# Side-chain recognition between a minibinder and an MmcQ/YjbR family protein

The target was an MmcQ/YjbR family DNA-binding protein from Actinomycetes.

Target sequence: MATFDELTALALALPGTHQEETWEQVTFRVGRKIFAMGRPETGEATVKAAPAEQAELVAAAPGVFSVAPYTGRFGWVRVRLAGLEAAELGELLTDAWRSVTPKRVVREHGG

Starting minibinder sequence: SNISKEEAERRYRLILARVKELIEALKGKYPDLYETIKREKKKIKRQFRRYLRDGRSPAALRHFHRSLLNKRESYIALKSDYEQAEDN

The two are predicted to dock like this:
Amino acid sequence: MATFDELTALALALPGTHQEETWEQVTFRVGRKIFAMGRPETGEATVKAAPAEQAELVAAAPGVFSVAPYTGRFGWVRVRLAGLEAAELGELLTDAWRSVTPKRVVREHGG
Amino acid sequence: SNISKEEAERRYRLILARVKELIEALKGKYPDLYETIKREKKKIKRQFRRYLRDGRSPAALRHFHRSLLNKRESYIALKSDYEQAEDN
């Protein structure tokens, strides 16, 4: 089962990622762009996911994934970390990171 | 998770100020994001009015605080989406 400490380690391993506290939320960013955020004590995180991916995740595992409160033009999914394995969390974070990272950097990372 | 009335109202004022700043930054740009942030401003003001109408009771405070946490998350996500749009 995944933890916020594991989320932090997985996110910071992605090229160009740094963490920053914004309004008592820990945010993970490439430059100014945020791809994941959360508060360690909640056991939850909000991760960038395109609307189609968000819908698929929520449909497949509604006890783990839910629609984030903001539903505008871009997608975000709220995830209960205890409901994921670290490998699954790593894939979710990598997809989110890819969506905010210049294509050159993504290609150099292997995808 | 127990927040004072004073701290909740301070956070409301901060969120409202940040939302107003983002509305100005989006004015004349990105019509979809502009309309979204205007709706979010309306929603948070409505939650504050409800909190006042309910007499700032402990139950009203808990509800208001929960709404502030959701709005804080929404603002951060929307600001990130705006910054991504500026970079494209």

All structures and outcomes described here were computed predictions, and none was tested by experiment.

## The binder's third and first helices

The first variant carried S74I, A77V, D81F and E83W, all in the binder's third helix. Ser74 had grazed the target's Pro69 and Tyr70, Ala77 had rested against Tyr70 and Trp76, and Glu83 against Arg32. Asp81 had formed a salt bridge with target Lys48, hydrogen-bonded to Tyr70 and touched Phe74. The variant came out behind the starting design in the prediction and could not be placed reliably. Added bulk or the lost Asp81 charge may have been responsible.

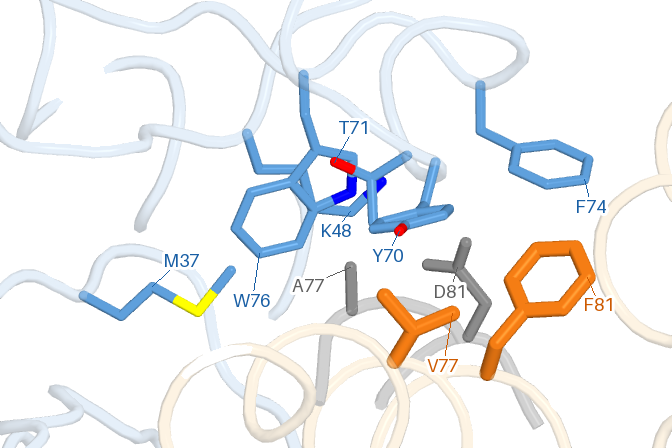
D81F and A77V near target Lys48, Tyr70, Phe74 and Trp76, with old side chains gray, new ones orange and target residues blue. The close-ups each come from a single predicted structure, whose polar contacts are dashed; the text goes by what most predictions agree on, which may be fewer bonds.

The swap R72Y replaced a third-helix arginine that lay against the target's Trp23, hydrogen-bonded to its backbone and paired with Glu24, while sitting near the like-charged Arg39. The prediction put this variant about level with the start, which was retained. Tyr72 leaned on target Gln25, and binder Arg11 lost its own salt bridge to Glu24. Relief from repulsion may have offset the lost polar bonds.

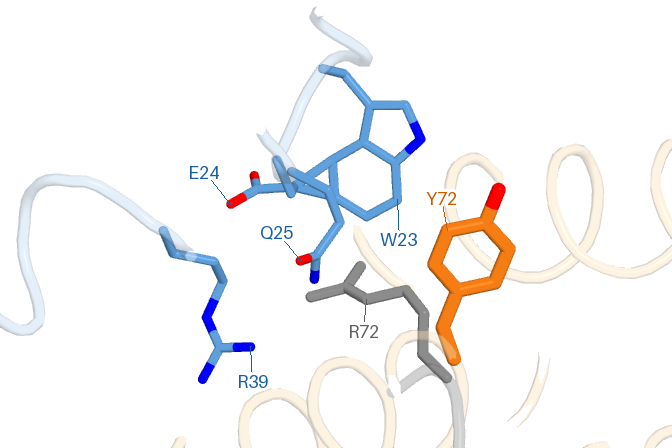
R72Y beside target Trp23, Glu24, Gln25 and Arg39.

Next came R11K, I15R, L69D and S74V. In the binder's first helix, Arg11 had paired with target Glu24 and Ile15 had touched Trp23. In the third, Leu69 had brushed target Arg39, and Ser74 had skimmed Pro69 and Tyr70. This combination fell behind the start in the prediction, with no dependable placement. Putting charges at two hydrophobic positions was a possible cause, although no swap was isolated.

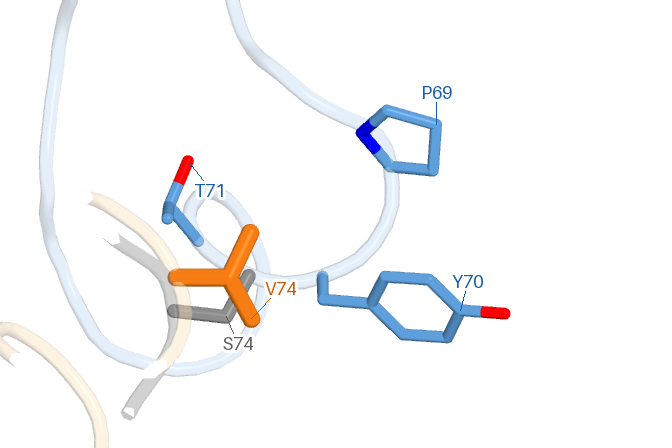
S74V next to target Pro69, Tyr70 and Thr71.

## Around the target's Gln25 and Met37

R72T and E73D shortened neighbouring binder side chains. Arg72 had engaged target Trp23 and Glu24, while Glu73 had touched Met37 and Pro69, hydrogen-bonded to Thr46 and paired with Arg78. The variant came out far ahead in the prediction and became the best design so far. The binder shifted, with Thr72 touching target Trp23 and hydrogen-bonding to Gln25, and Asp73 keeping the bonds to Thr46 and Arg78. Binder Tyr30 also reached target Arg73 and Phe74. The shorter pair probably let the helix settle more comfortably.

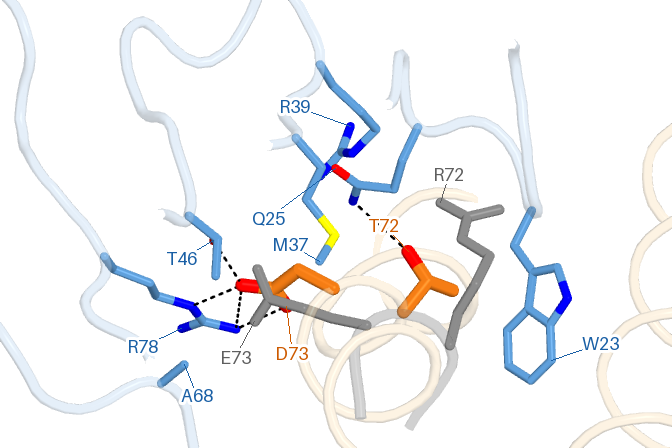
E73D and R72T among target Trp23, Gln25, Met37, Thr46 and Arg78.

On that background, R11E, I37R, E40Q and I76R were combined. Binder Arg11 had paired with target Glu24. Ile37 and Glu40, in the second helix, had met target Tyr70, and Ile76 had nestled among target Thr22, Trp23, Gln25 and Met37. In the prediction the variant landed far behind, and its position on the target was uncertain. Likely liabilities included a charge in the largely nonpolar seat of Ile76 and an acid facing Glu24.

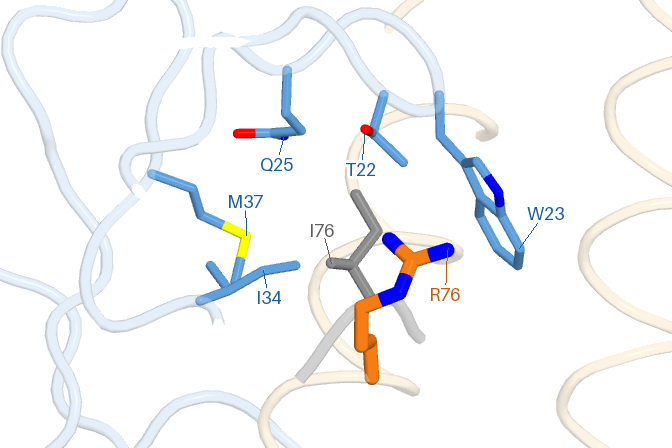
I76R, with the variant laid onto the earlier design's pose, near target Thr22, Trp23, Gln25 and Met37.

D73E alone restored the longer acid where binder Asp73 had contacted the target's Met37, Thr46 and Arg78. It came out behind the best design so far in the prediction. Glu73 kept the hydrogen bond and salt bridge, but the binder moved, and its Thr36 and Ile37 left target Tyr70. In this setting, the acid's length seemed to affect how the second helix sat.

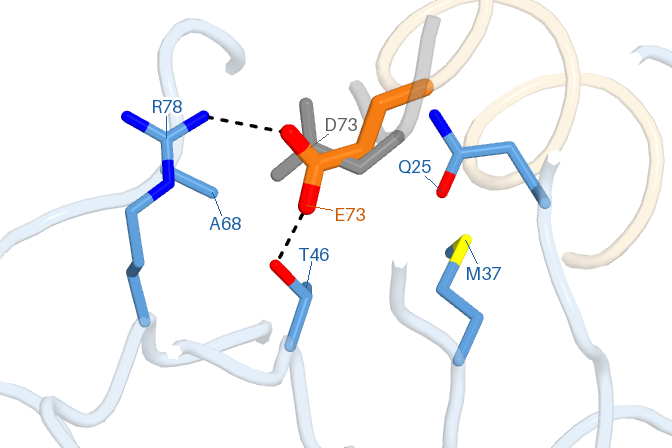
D73E facing target Met37, Thr46 and Arg78.

Another variant joined T72R to E83Y. Binder Thr72 had touched target Trp23 and bonded to Gln25, whereas Glu83 had no lasting partner. The prediction placed the pair far behind and gave no trustworthy arrangement of the complex. Arginine may have fitted poorly in this particular background, but its effect could not be separated from that of the tyrosine.

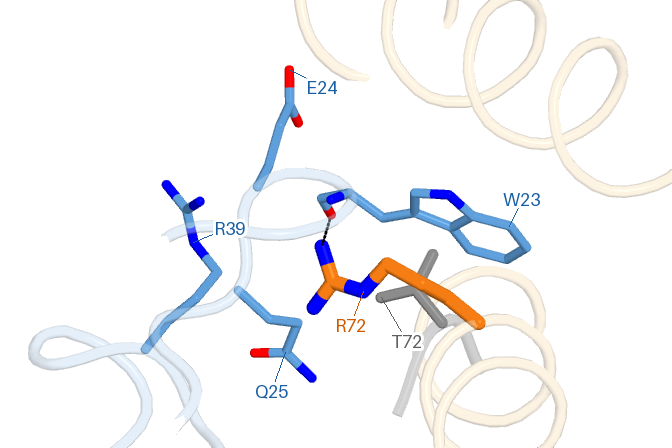
T72R near target Trp23, Glu24, Gln25 and Arg39.

## From the target's Tyr70 loop to Arg32

E40V changed the second-helix glutamate that lay against target Tyr70 and hydrogen-bonded to it. This variant came out ahead in the prediction, and Val40 was carried forward with Thr72 and Asp73. Valine kept the Tyr70 contact without the hydrogen bond, while binder Asp32 took over from Tyr30 against target Arg73 and Phe74. A compact nonpolar group probably suited the aromatic ring better than a carboxylate, which is costly to shield from water.

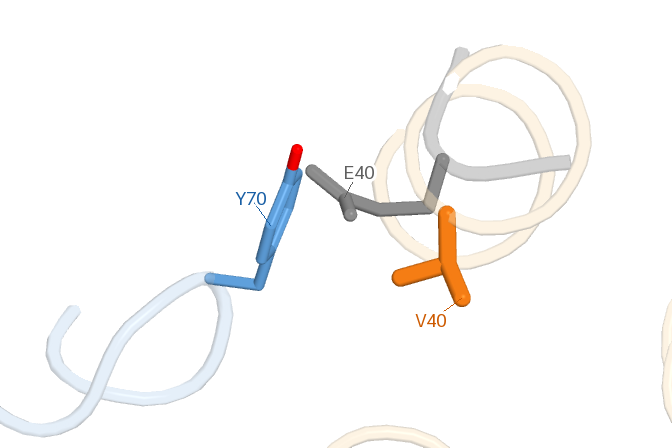
E40V beside target Tyr70, with the old binder laid onto the new pose.

R39Y, S74I, S80Y and E83D followed. The binder's Arg39 had touched target Tyr70, Ser74 and Ser80 had hydrogen-bonded to the target backbone at Pro69 and Ile34 respectively, and Glu83 had paired with Arg32. The result was far behind in the prediction. Tyr39 and Ile74 met target Tyr70, and Tyr80 spread over Lys33, Ile34, Lys48 and Trp76, but Asp83 found no stable partner. Binder Gln84 also lost its bond to the backbone of target Ser99. The extra surface contact apparently could not repay the missing polar bonds.

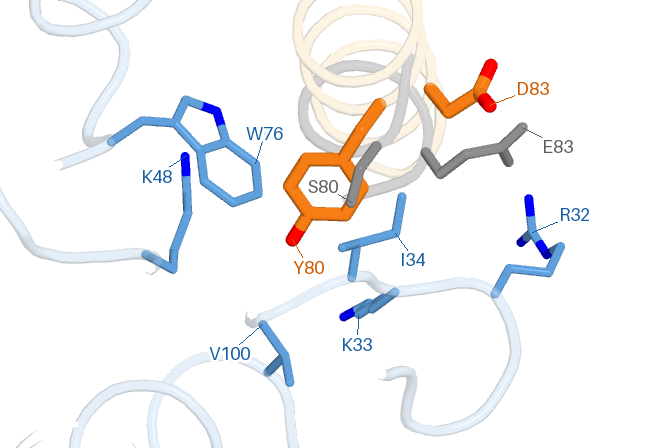
S80Y and E83D with target Arg32, Lys33, Ile34, Lys48 and Trp76.

D73E was then tried in the Val40 design, where binder Asp73 hydrogen-bonded to target Gln25 and paired with target Arg39. The two designs came out roughly even in the prediction, so aspartate stayed. Glu73 touched target Met37 and bonded to Thr46 and Arg78, seemingly exchanging one set of polar partners for a comparable one.

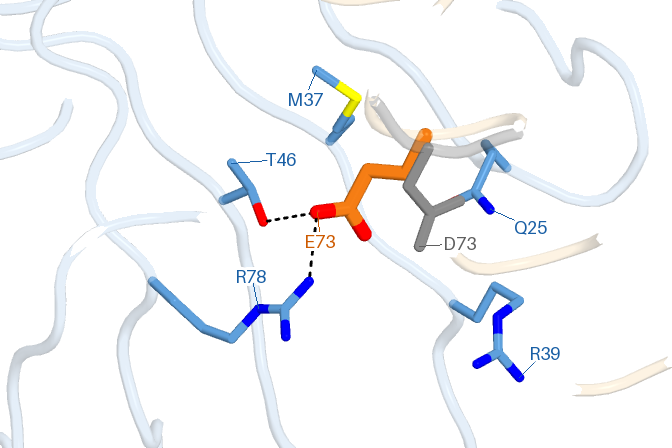
D73E among target Gln25, Met37, Arg39, Thr46 and Arg78.

Near the binder's C-terminus, E83Q and D87W removed acids that had formed salt bridges with target Arg32 and Lys33, respectively. The variant finished behind in the prediction. Gln83 made only glancing contact with Arg32, and Trp87 lay along Lys33. Neutral side chains probably complemented this basic patch less well, though neither swap was tested alone.

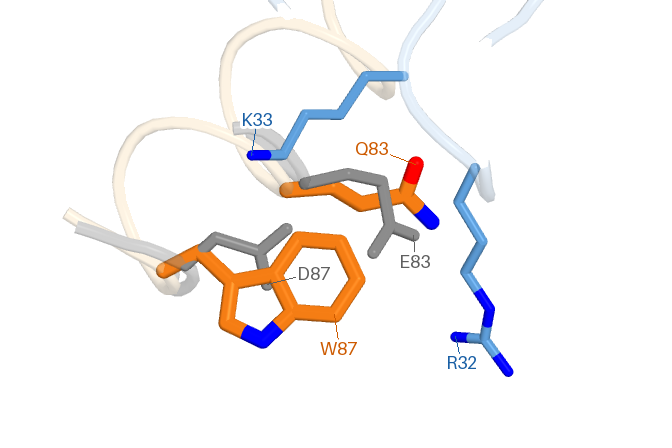
D87W and E83Q opposite target Arg32 and Lys33.

## The target's strands and flanking aromatic loops

R39A, T72R, D73E and E83Y were made together. Binder Arg39 had rested on target Tyr70 and Thr72 on Trp23, while Asp73 had bonded to target Gln25 and Arg39, and Glu83 to Arg32. In the prediction this variant came out ahead, becoming the best design so far.

Ala39 and Tyr83 stayed in touch with target Tyr70 and Arg32. Arg72 stretched across target Thr22, Trp23 and Gln25, hydrogen-bonding to the last, and Glu73 engaged Met37, Thr46 and Arg78. Binder Leu69 and Asn70 gained hydrogen bonds to target Gln25 and Arg39. Because T72R and E83Y had fared so poorly before, their value likely depended on the accompanying residues at binder positions 39, 40 or 73.

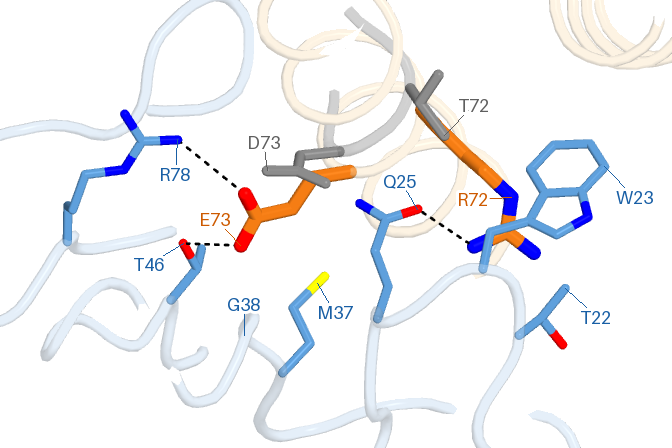
D73E and T72R with target Thr22, Trp23, Gln25, Met37, Thr46 and Arg78.

I15S and A77L altered binder Ile15, which had touched target Trp23, and Ala77, which had sat against Thr71 and Trp76. The prediction showed little change, and the swaps were not kept. Ser15 nearly lost contact with Trp23, while Leu77 additionally reached target Met37 and Thr46. A loss at one site may have balanced a gain at the other, or both may have mattered little.

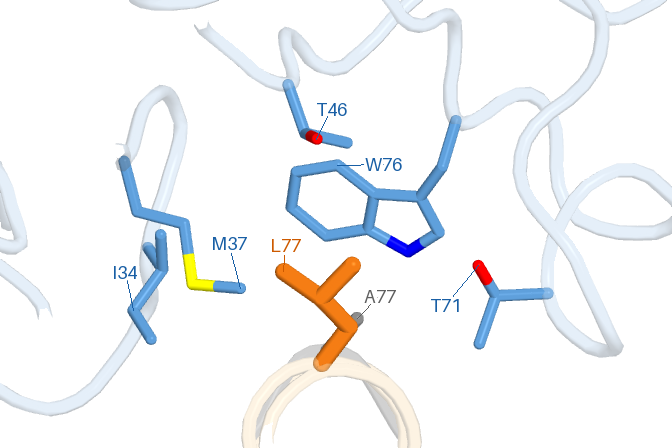
A77L among target Met37, Thr46, Thr71 and Trp76.

R10D and E73K reversed two binder charges. Arg10 had only skirted target Trp23, whereas Glu73 had touched Met37 and bonded to Thr46 and Arg78. This variant came out far behind in the prediction and had no reliable position on the target. The likelier cause was Lys73, which put a positive charge near the target's Arg39 and Arg78.

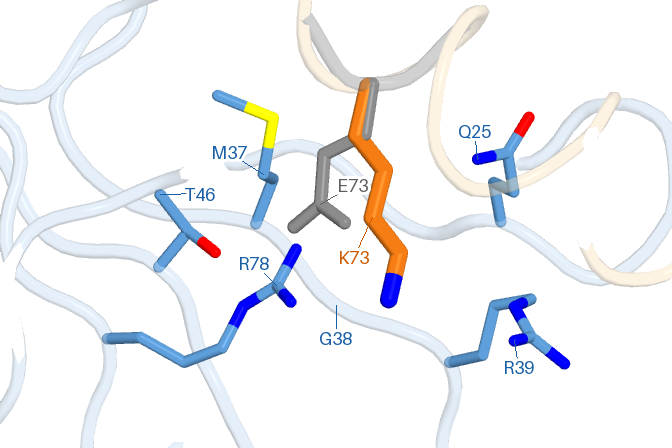
E73K, with the variant laid onto the earlier design's pose, near target Met37, Arg39, Thr46 and Arg78.

K43E reversed the charge of a second-helix lysine that lay against target Tyr70. It came out on a par with the best design so far in the prediction, and lysine remained. Glu43 touched the same ring, suggesting that the side chain's carbon stem mattered more here than its charged tip.

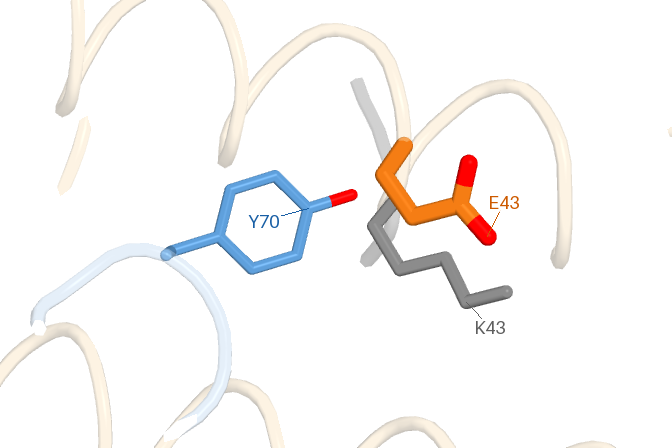
K43E alongside target Tyr70.

L14T replaced a first-helix leucine in contact with target Trp23. The prediction put it neither ahead nor behind, and leucine was retained. Thr14 still met Trp23, and binder Arg18 replaced Arg11 against that ring. This edge of the interface seemed able to rearrange around a smaller side chain.

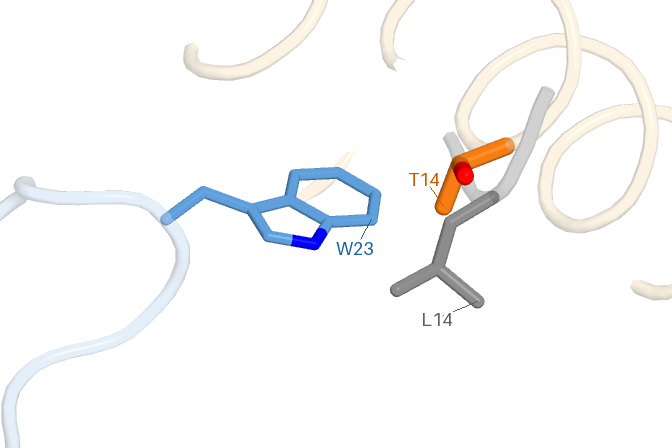
L14T next to target Trp23.

## The interface as a whole

The best design overall was the variant that added R39A, T72R, D73E and E83Y to the Val40 design, and it came out far ahead of the start in the prediction. Positions 72 and 73 had returned to their original residues, leaving R39A, E40V and E83Y as the net changes.

Final sequence: SNISKEEAERRYRLILARVKELIEALKGKYPDLYETIKAVKKKIKRQFRRYLRDGRSPAALRHFHRSLLNKRESYIALKSDYYQAEDN

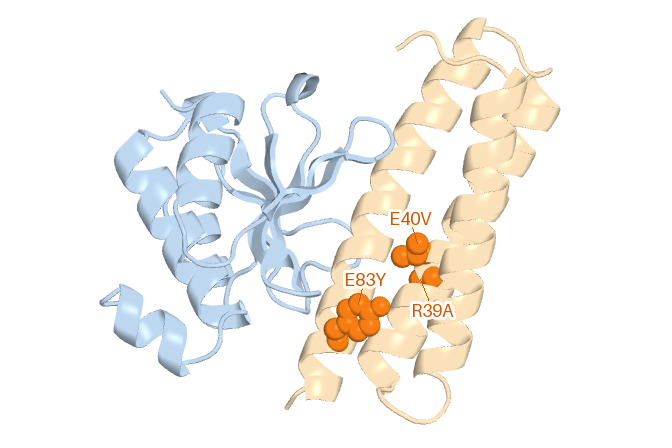
The final complex, with the target pale blue, the binder pale orange and the side chains changed by R39A, E40V and E83Y as orange spheres.

The predictions favored an interface carried by the binder's third helix. Position 73 called for an acid within reach of target Arg78 or Arg39, with its best length, like the choice of threonine or arginine at 72, depending on the surrounding sequence. The best design placed nonpolar Ile76 against target Ile34 and Met37, and Ala77 against Trp76. Its small Ser74 and Ser80 bonded to the target backbone, while Asp81 and Asp87 answered the positive charges of target Lys48, Arg32 and Lys33.

On the flanks, the predictions favored valine over glutamate at binder position 40, against target Tyr70. They tolerated either charge at 43, and leucine or threonine at 14 beside target Trp23. They disfavored variants with a positive charge at 73 or 76, larger side chains replacing the backbone-bonding serines, an aromatic replacing Asp81, or the loss of both acids at 83 and 87, although each of these cautions came from swaps made in combination.